Reading the interface between a minibinder and DinB

A lone cysteine sits on a helix of the damage-inducible protein DinB from Pedobacter, in a small hydrophobic patch bordered by polar and charged side chains. This is the target site for a series of variants of a 67-residue helical minibinder. All structures and effects on binding described here come from computational prediction, not from laboratory measurement.

The target sequence is: MLIQELNWFKMIEEFIAYTKLADTKVMDVFSSIDKNLPDAERLFSHILNAQHIWANRIVGLKPVFEVWQEHDKHNFQAISKNNFTLIESCLDNLSLETLVLYYDSRGNEHKNTIGTMFMQMLNHSTYHRGQIVSMLKAAGIEPPATDYILFKRNNLL

The starting binder is: DEEILRQLEEILRRIEEEHARAEAAPGGKGPGAFTPEERRGNERLRIVAGSMVRRVEPEVAAARAAS

Folding the sequences together gives this model.
Amino acid sequence: MLIQELNWFKMIEEFIAYTKLADTKVMDVFSSIDKNLPDAERLFSHILNAQHIWANRIVGLKPVFEVWQEHDKHNFQAISKNNFTLIESCLDNLSLETLVLYYDSRGNEHKNTIGTMFMQMLNHSTYHRGQIVSMLKAAGIEPPATDYILFKRNNLL
Amino acid sequence: DEEILRQLEEILRRIEEEHARAEAAPGGKGPGAFTPEERRGNERLRIVAGSMVRRVEPEVAAARAAS
Repeated sequence: MLIQELNWFKMIEEFIAYTKLADTKVMDVFSSIDKNLPDAERLFSHILNAQHIWANRIVGLKPVFEVWQEHDKHNFQAISKNNFTLIESCLDNLSLETLVLYYDSRGNEHKNTIGTMFMQMLNHSTYHRGQIVSMLKAAGIEPPATDYILFKRNNLL
Repeated sequence: DEEILRQLEEILRRIEEEHARAEAAPGGKGPGAFTPEERRGNERLRIVAGSMVRRVEPEVAAARAAS
């Protein structure tokens, strides 16, 4: 394995671990409050759906969730666990340099490496998690601390 | 627990459906035949599914022992 490939693998592995932990902290907040936050919950459903869709594309399966499908918040943890079980199994057994051919929702053909597909999935999760944090603050709810550097300083990654 | 096992069973069911589609198109042609890209995807899925079995077997055993 080239040094560059090992570094790339370790970056993706750590980004997966970060995303899993950061998403868990958001789910803990949803579990801790009695109040429903429909917009934040819909957006977290979107995070889960995108993770599911990208992971299924990597292995050539047809996704079962639609992009904006809404999930009951009491199912978030189970869906997240299912997503990361598949994601982590892909990381451990497939090369990040493998090219995958897939079709987008409009039927257009695309070809990307597995590493690129992971980057899209994980970056997308971080983007929308930022929006959820803003919604939590606007609702007067203390947002979780999910800065990447905090996880590193605490040896969580 | 049993939800992870259901996920794995669904993945395996989809693999069987894809393979049945390929058998319905003898000679590798016709409406049910896999494309080369689909065959490569099926190979990746088989490898990943095997890994997932190994990840979930201890959790299923623990859940059964607790019941």

The binder's second helix makes most of the contacts, with V48 against the target's cysteine, C90. Positions 4 and 11 lie on the binder's first helix, and the other mutated positions on its second. Each step mutates the working design, meaning the best binder so far, and is compared with it.

The first step makes G41R and I47L. G41 grazes target V59 and G60, while I47 rests on target N93. Should we expect binding to stay intact or change? It is predicted to change for the better, and both mutations are kept. R41 now lies against target G60, while L47 only brushes target N93 and L94. Arginine's reach to the loop may help, as may replacing a flexible glycine in a helix, but neither mutation is tested alone.

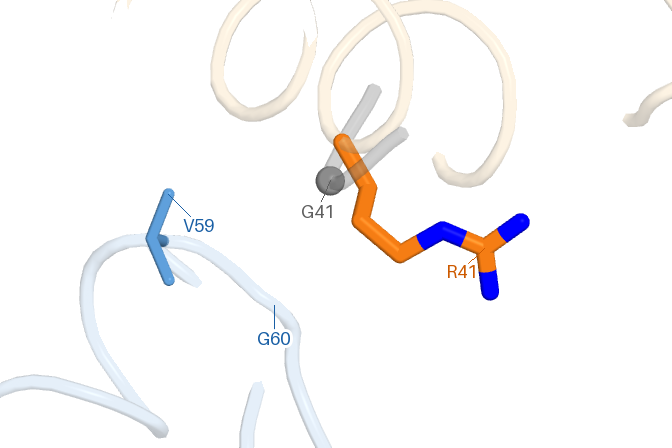
G41R beside target V59 and G60, with the old side chain gray, the new one orange and target residues blue. Each close-up shows one of several predicted models, with close polar atoms joined by dashes; the text goes by what most predictions agree on, which may be fewer bonds.

Next come R41Y and R55W. R41 touches target G60, and R55 forms salt bridges with target E88 and D92 and a hydrogen bond to S89. Would this variant bind better or worse than the working design? Far worse, the prediction says, with no reliable pose to inspect. Tryptophan cannot pair with acidic side chains as arginine does, which is one plausible cause.

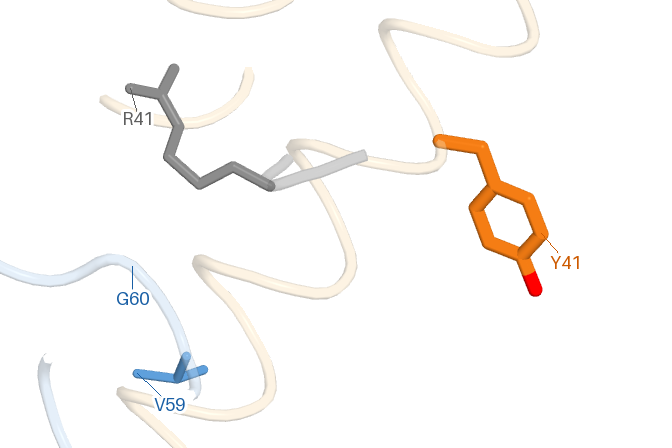
R41Y near target V59 and G60, with the variant laid onto the earlier pose.

I4 lies against target N82, while R44 hydrogen bonds to the backbone of target I58 and leans on L94 and V100. Do I4Q and R44Y weaken or strengthen binding? They weaken predicted binding greatly, leaving the binder's placement uncertain. Tyrosine probably cannot reproduce arginine's long reach to the backbone, though I4Q may share the blame.

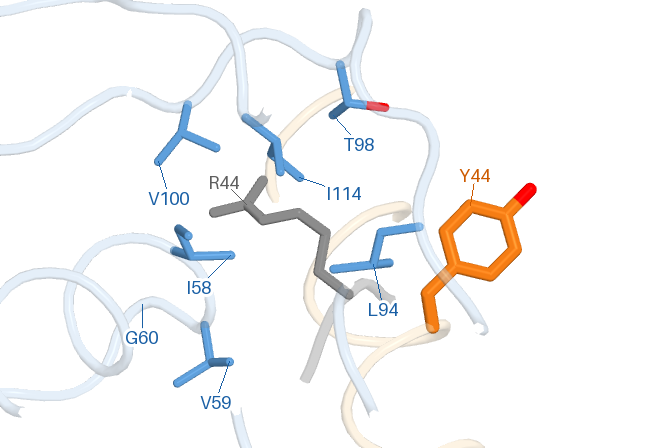
R44Y among target residues including I58, L94 and V100.

V48 nestles among target V59, S89, C90 and L94, and S51 hydrogen bonds to target S89 and N93. Can a variant with V48W and S51L out-bind the working design? No, it is predicted to fall far short, and no dependable pose emerges. Tryptophan is likely too large for the valine's niche, and leucine gives up the serine's hydrogen bonds.

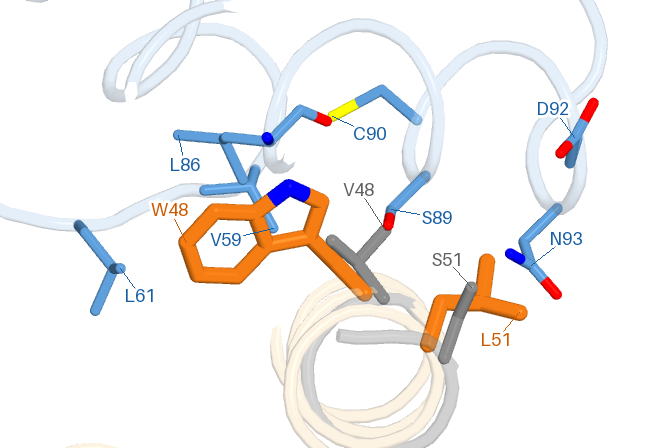
V48W and S51L laid onto the earlier pose, near target V59, S89, C90 and N93.

R41 meets target G60, and M52 covers target T85 and L86. What would you expect from R41N with M52Q? Expect weaker binding. The model cannot place this variant with confidence, so any reason is tentative: polar glutamine may suit that surface less well than methionine, and asparagine may be too short to reach the loop.

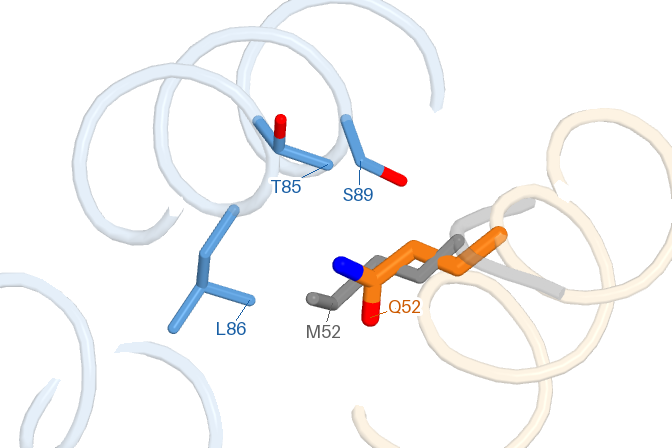
M52Q beside target T85, L86 and S89.

Another step pairs R44W with S51H, replacing the arginine that bonds to the backbone of target I58 and the serine that bonds to target S89 and N93. Should this leave binding intact or change it? Predicted binding changes much for the worse, without a trustworthy pose. A rigid aromatic ring may again be a poor substitute for R44, but this step cannot separate the two mutations.

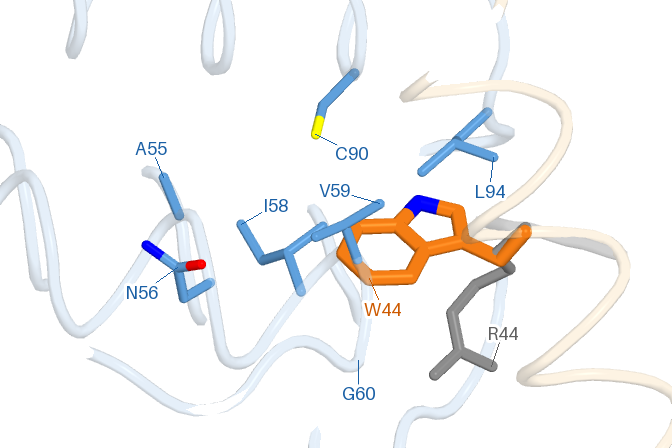
R44W laid onto the earlier pose, near target I58, V59 and L94.

V48M alters the valine facing target C90, and E59S removes the glutamate that pairs with target K81. Would the variant bind better or worse? It is computed to bind far worse, and its position is unresolved. Crowding by the longer methionine and loss of the salt bridge are both reasonable explanations.

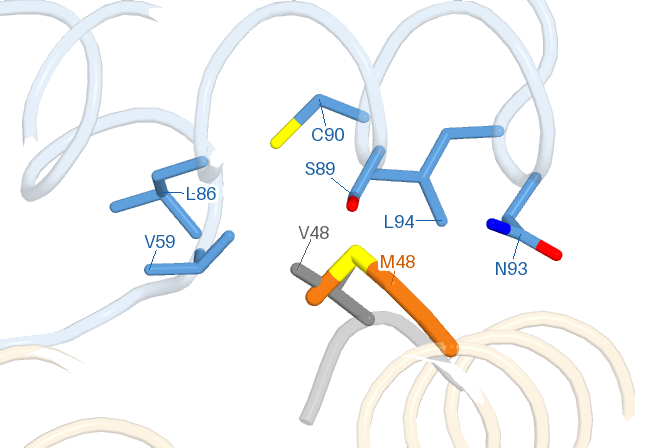
V48M among target V59, S89, C90 and L94.

L47 has only glancing contact with target N93 and L94, whereas R55 engages target E88, S89 and D92. Do L47T and R55Y weaken or strengthen binding? They weaken it in the prediction. T47 settles against target N93, but Y55 finds no lasting partner, and binder M52 loses target L86. The missing salt bridges probably outweigh anything threonine adds.

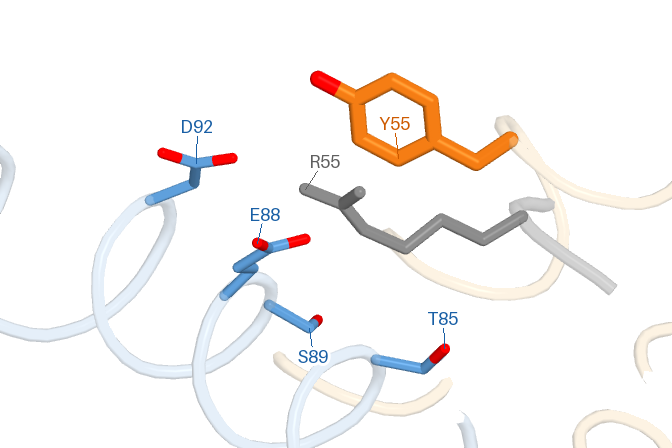
R55Y beside target T85, E88, S89 and D92.

E37 rests on target L101 and hydrogen bonds to its backbone, while V48 occupies the patch around target C90. Can E37Y with V48L beat the working design? No, its predicted binding falls far short, with no reliable pose. Leucine is hydrophobic like valine, so if position 48 is responsible, size or shape is the likely problem.

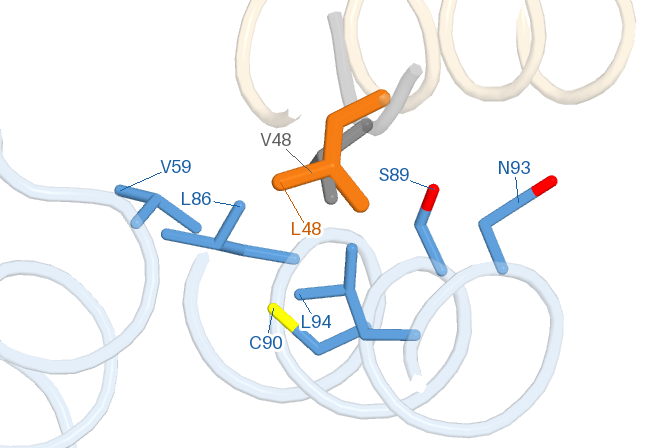
V48L among target V59, S89, C90 and L94.

Now V48L is paired with E37F, putting the same contacts with target C90 and L101 at stake. What would you expect? Expect much weaker binding, again without a settled pose. The shared leucine is a natural suspect, although both variants also put an aromatic ring at binder position 37.

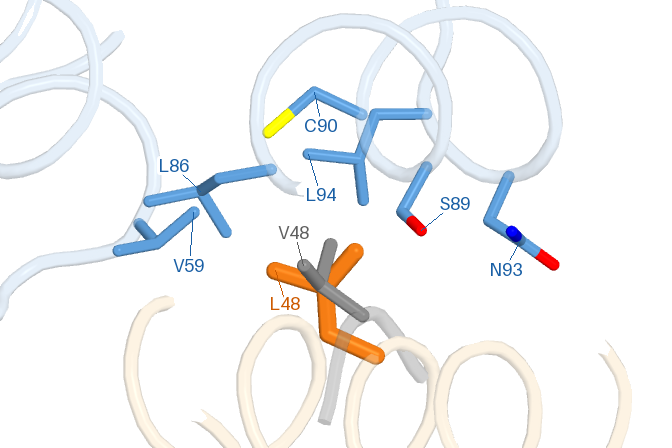
V48L with target V59, L86, C90 and L94 around it.

I4F alone enlarges the side chain that touches target N82. Should binding stay intact or change? It is predicted to stay about the same, so the mutation is not kept. F4 makes a backbone hydrogen bond with target N82 and touches T85, and binder E3 gains contact with N82. Binder S51, however, loses its bond to target S89, and these small changes may cancel.

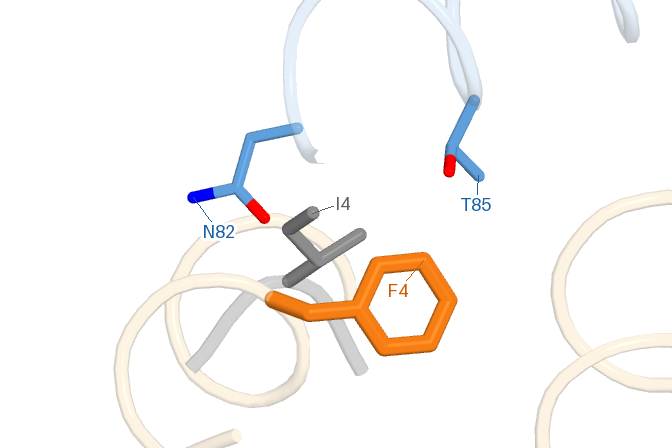
I4F near target N82 and T85, with the old binder laid onto the new pose.

I4F is then combined with A49V. I4 touches target N82, and A49 has no consistent target contact. Would this pair bind better or worse than the working design? Better, by prediction, and both are carried forward. F4 rests on target N82, V49 makes no steady contact, and binder S51 and R55 lose their bonds to target S89. Since I4F alone is neutral, A49V appears to make the difference in this pairing, though the contacts do not explain how.

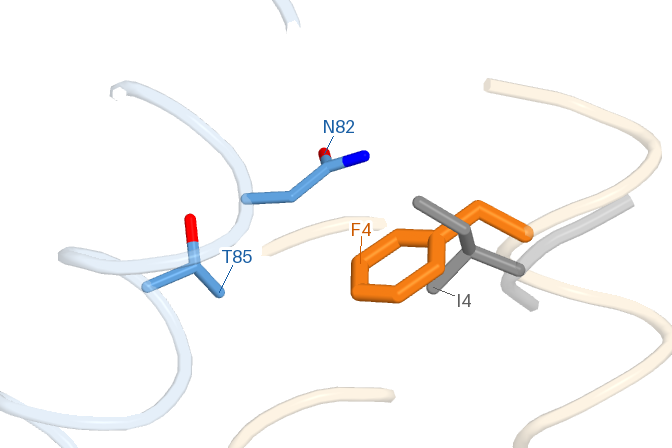
I4F beside target N82 and T85.

I11 sits against L61 in a target loop. Does I11L weaken or strengthen binding? It strengthens predicted binding and joins the working design. L11 still touches target L61, binder R41 gains a hydrogen bond to the backbone of target G60, and binder S51 and R55 recover their bonds to target S89. Leucine's different branching may let the binder seat more comfortably.

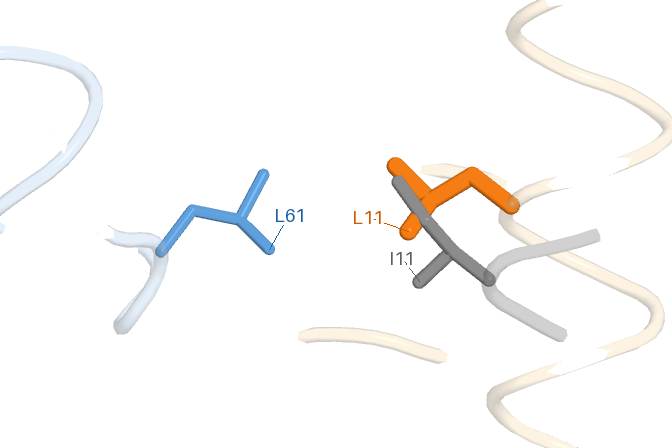
I11L beside target L61.

E37 touches target L101, and M52 spans target T85 and L86. Can a variant with E37F and M52S out-bind the working design? No, it is modelled as far weaker. F37 has no steady contact, and S52 hydrogen bonds to target S89 instead of covering T85 and L86. Binder R55 picks up target T85, while binder R41 loses its backbone bond to target G60. The serine's bonds seem a poor trade for methionine's packing, though E37F may contribute.

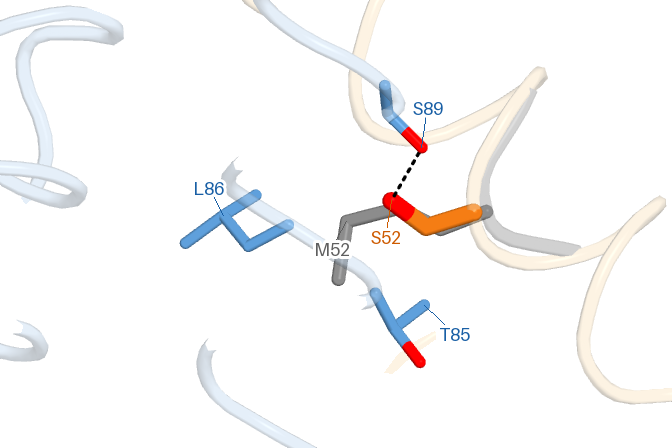
M52S beside target T85, L86 and S89.

With E37 on target L101 and S51 bonded to target S89 and N93, what would you expect from E37I and S51H? Expect roughly unchanged binding, so the working design stays. I37 keeps the contact with target L101, and H51 bonds to target S89 and lies against N93, although binder R55 loses its links to target S89 and D92. Histidine is tolerated here, which points to R44W as the likelier problem in their earlier pairing.

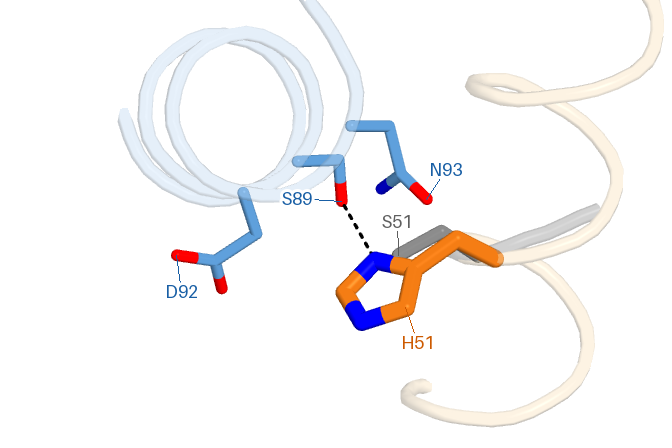
S51H beside target S89, D92 and N93.

L45 lies on target V59 and L61, and S51 bonds to target S89 and N93. Should L45Q with S51T leave binding intact or change it? The predicted change is for the better, and both are kept. Q45 preserves leucine's contacts and adds a hydrogen bond to the backbone of target G60. T51 touches target S89 and bonds to N93, which binder L47 now also meets. Binder R41 and R55 lose their hydrogen bonds to target G60 and S89, respectively. Both new side chains combine packing with hydrogen bonding, which may suit this partly polar rim, but their contributions are not separated.

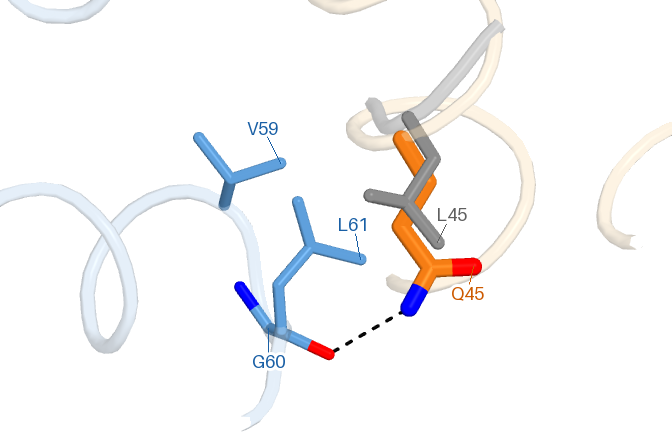
L45Q beside target V59, G60 and L61.

F4 rests on target N82, and E37 on target L101. Would F4Y with E37G bind better or worse? Neither: predicted binding is about the same, and the pair is not adopted. Y4 stays on target N82, while G37 gives up target L101, suggesting that this contact matters little.

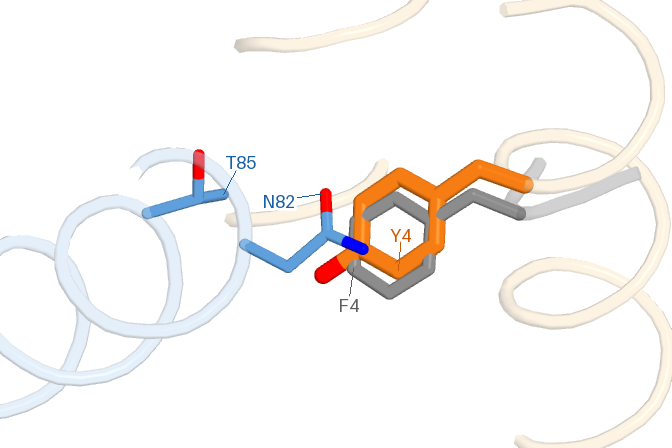
F4Y beside target N82 and T85.

F4E replaces the ring on target N82, and M52L replaces the methionine on target T85 and L86. Does the pair weaken or strengthen binding? It sharply weakens predicted binding. E4 touches target A78 and forms a salt bridge with K81, while L52 keeps only target T85. Binder R14 gains contacts with target N56, K62 and V64, but binder L11 and Q45 lose target L61, and binder L47 loses target N93. The binder appears to shift, perhaps pulled by the new charge or less well supported by the shorter leucine.

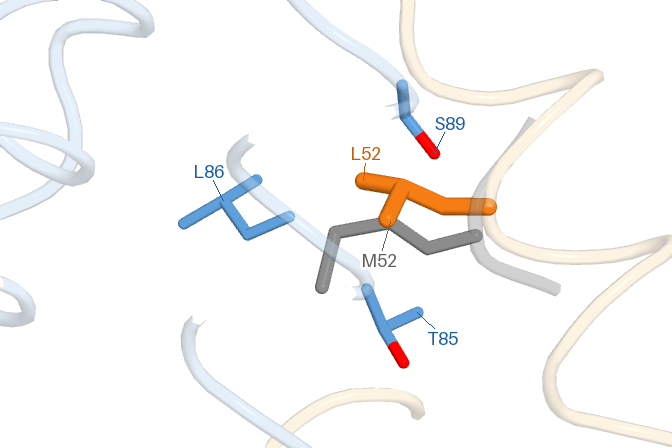
M52L beside target T85, L86 and S89.

The best design overall carries I4F, I11L, G41R, L45Q, I47L, A49V and S51T. It is predicted to bind far better than the start, and its interface is modelled with confidence.

Its sequence is: DEEFLRQLEELLRRIEEEHARAEAAPGGKGPGAFTPEERRRNERQRLVVGTMVRRVEPEVAAARAAS

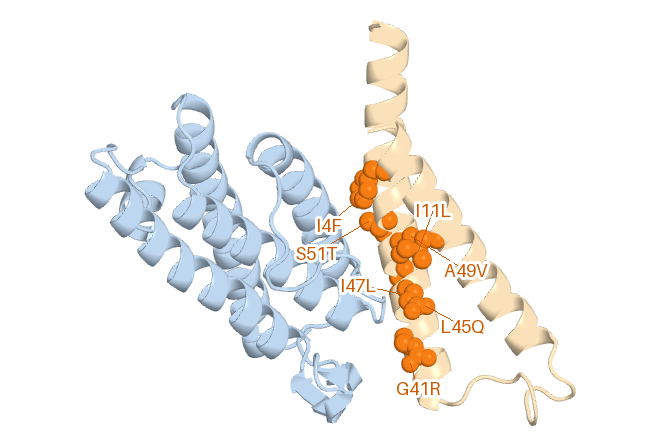
The final complex, with the target pale blue, the binder pale orange and side chains that differ from the start as orange spheres.

The predictions favor a compact valine at binder position 48, facing target V59, S89, C90 and L94, and a methionine at 52 across target T85 and L86. Arginines flank this center, with binder R44 reaching the backbone of target I58 and binder R55 pairing with target E88 and D92. Binder E59 adds a salt bridge to target K81.

Around the rim, the favored binder meets the target's V59 to L61 stretch with L11, R41 and Q45, and target S89 and N93 with a hydrogen-bonding residue such as T51. Binder position 4 accepts isoleucine or an aromatic ring, position 37 tolerates isoleucine or glycine, and V49 seems to help indirectly. The predictions argue against larger side chains at 48, aromatic rings at 44 or 55, and shorter or polar replacements at 52, though each of these warnings rests on mutations made in pairs.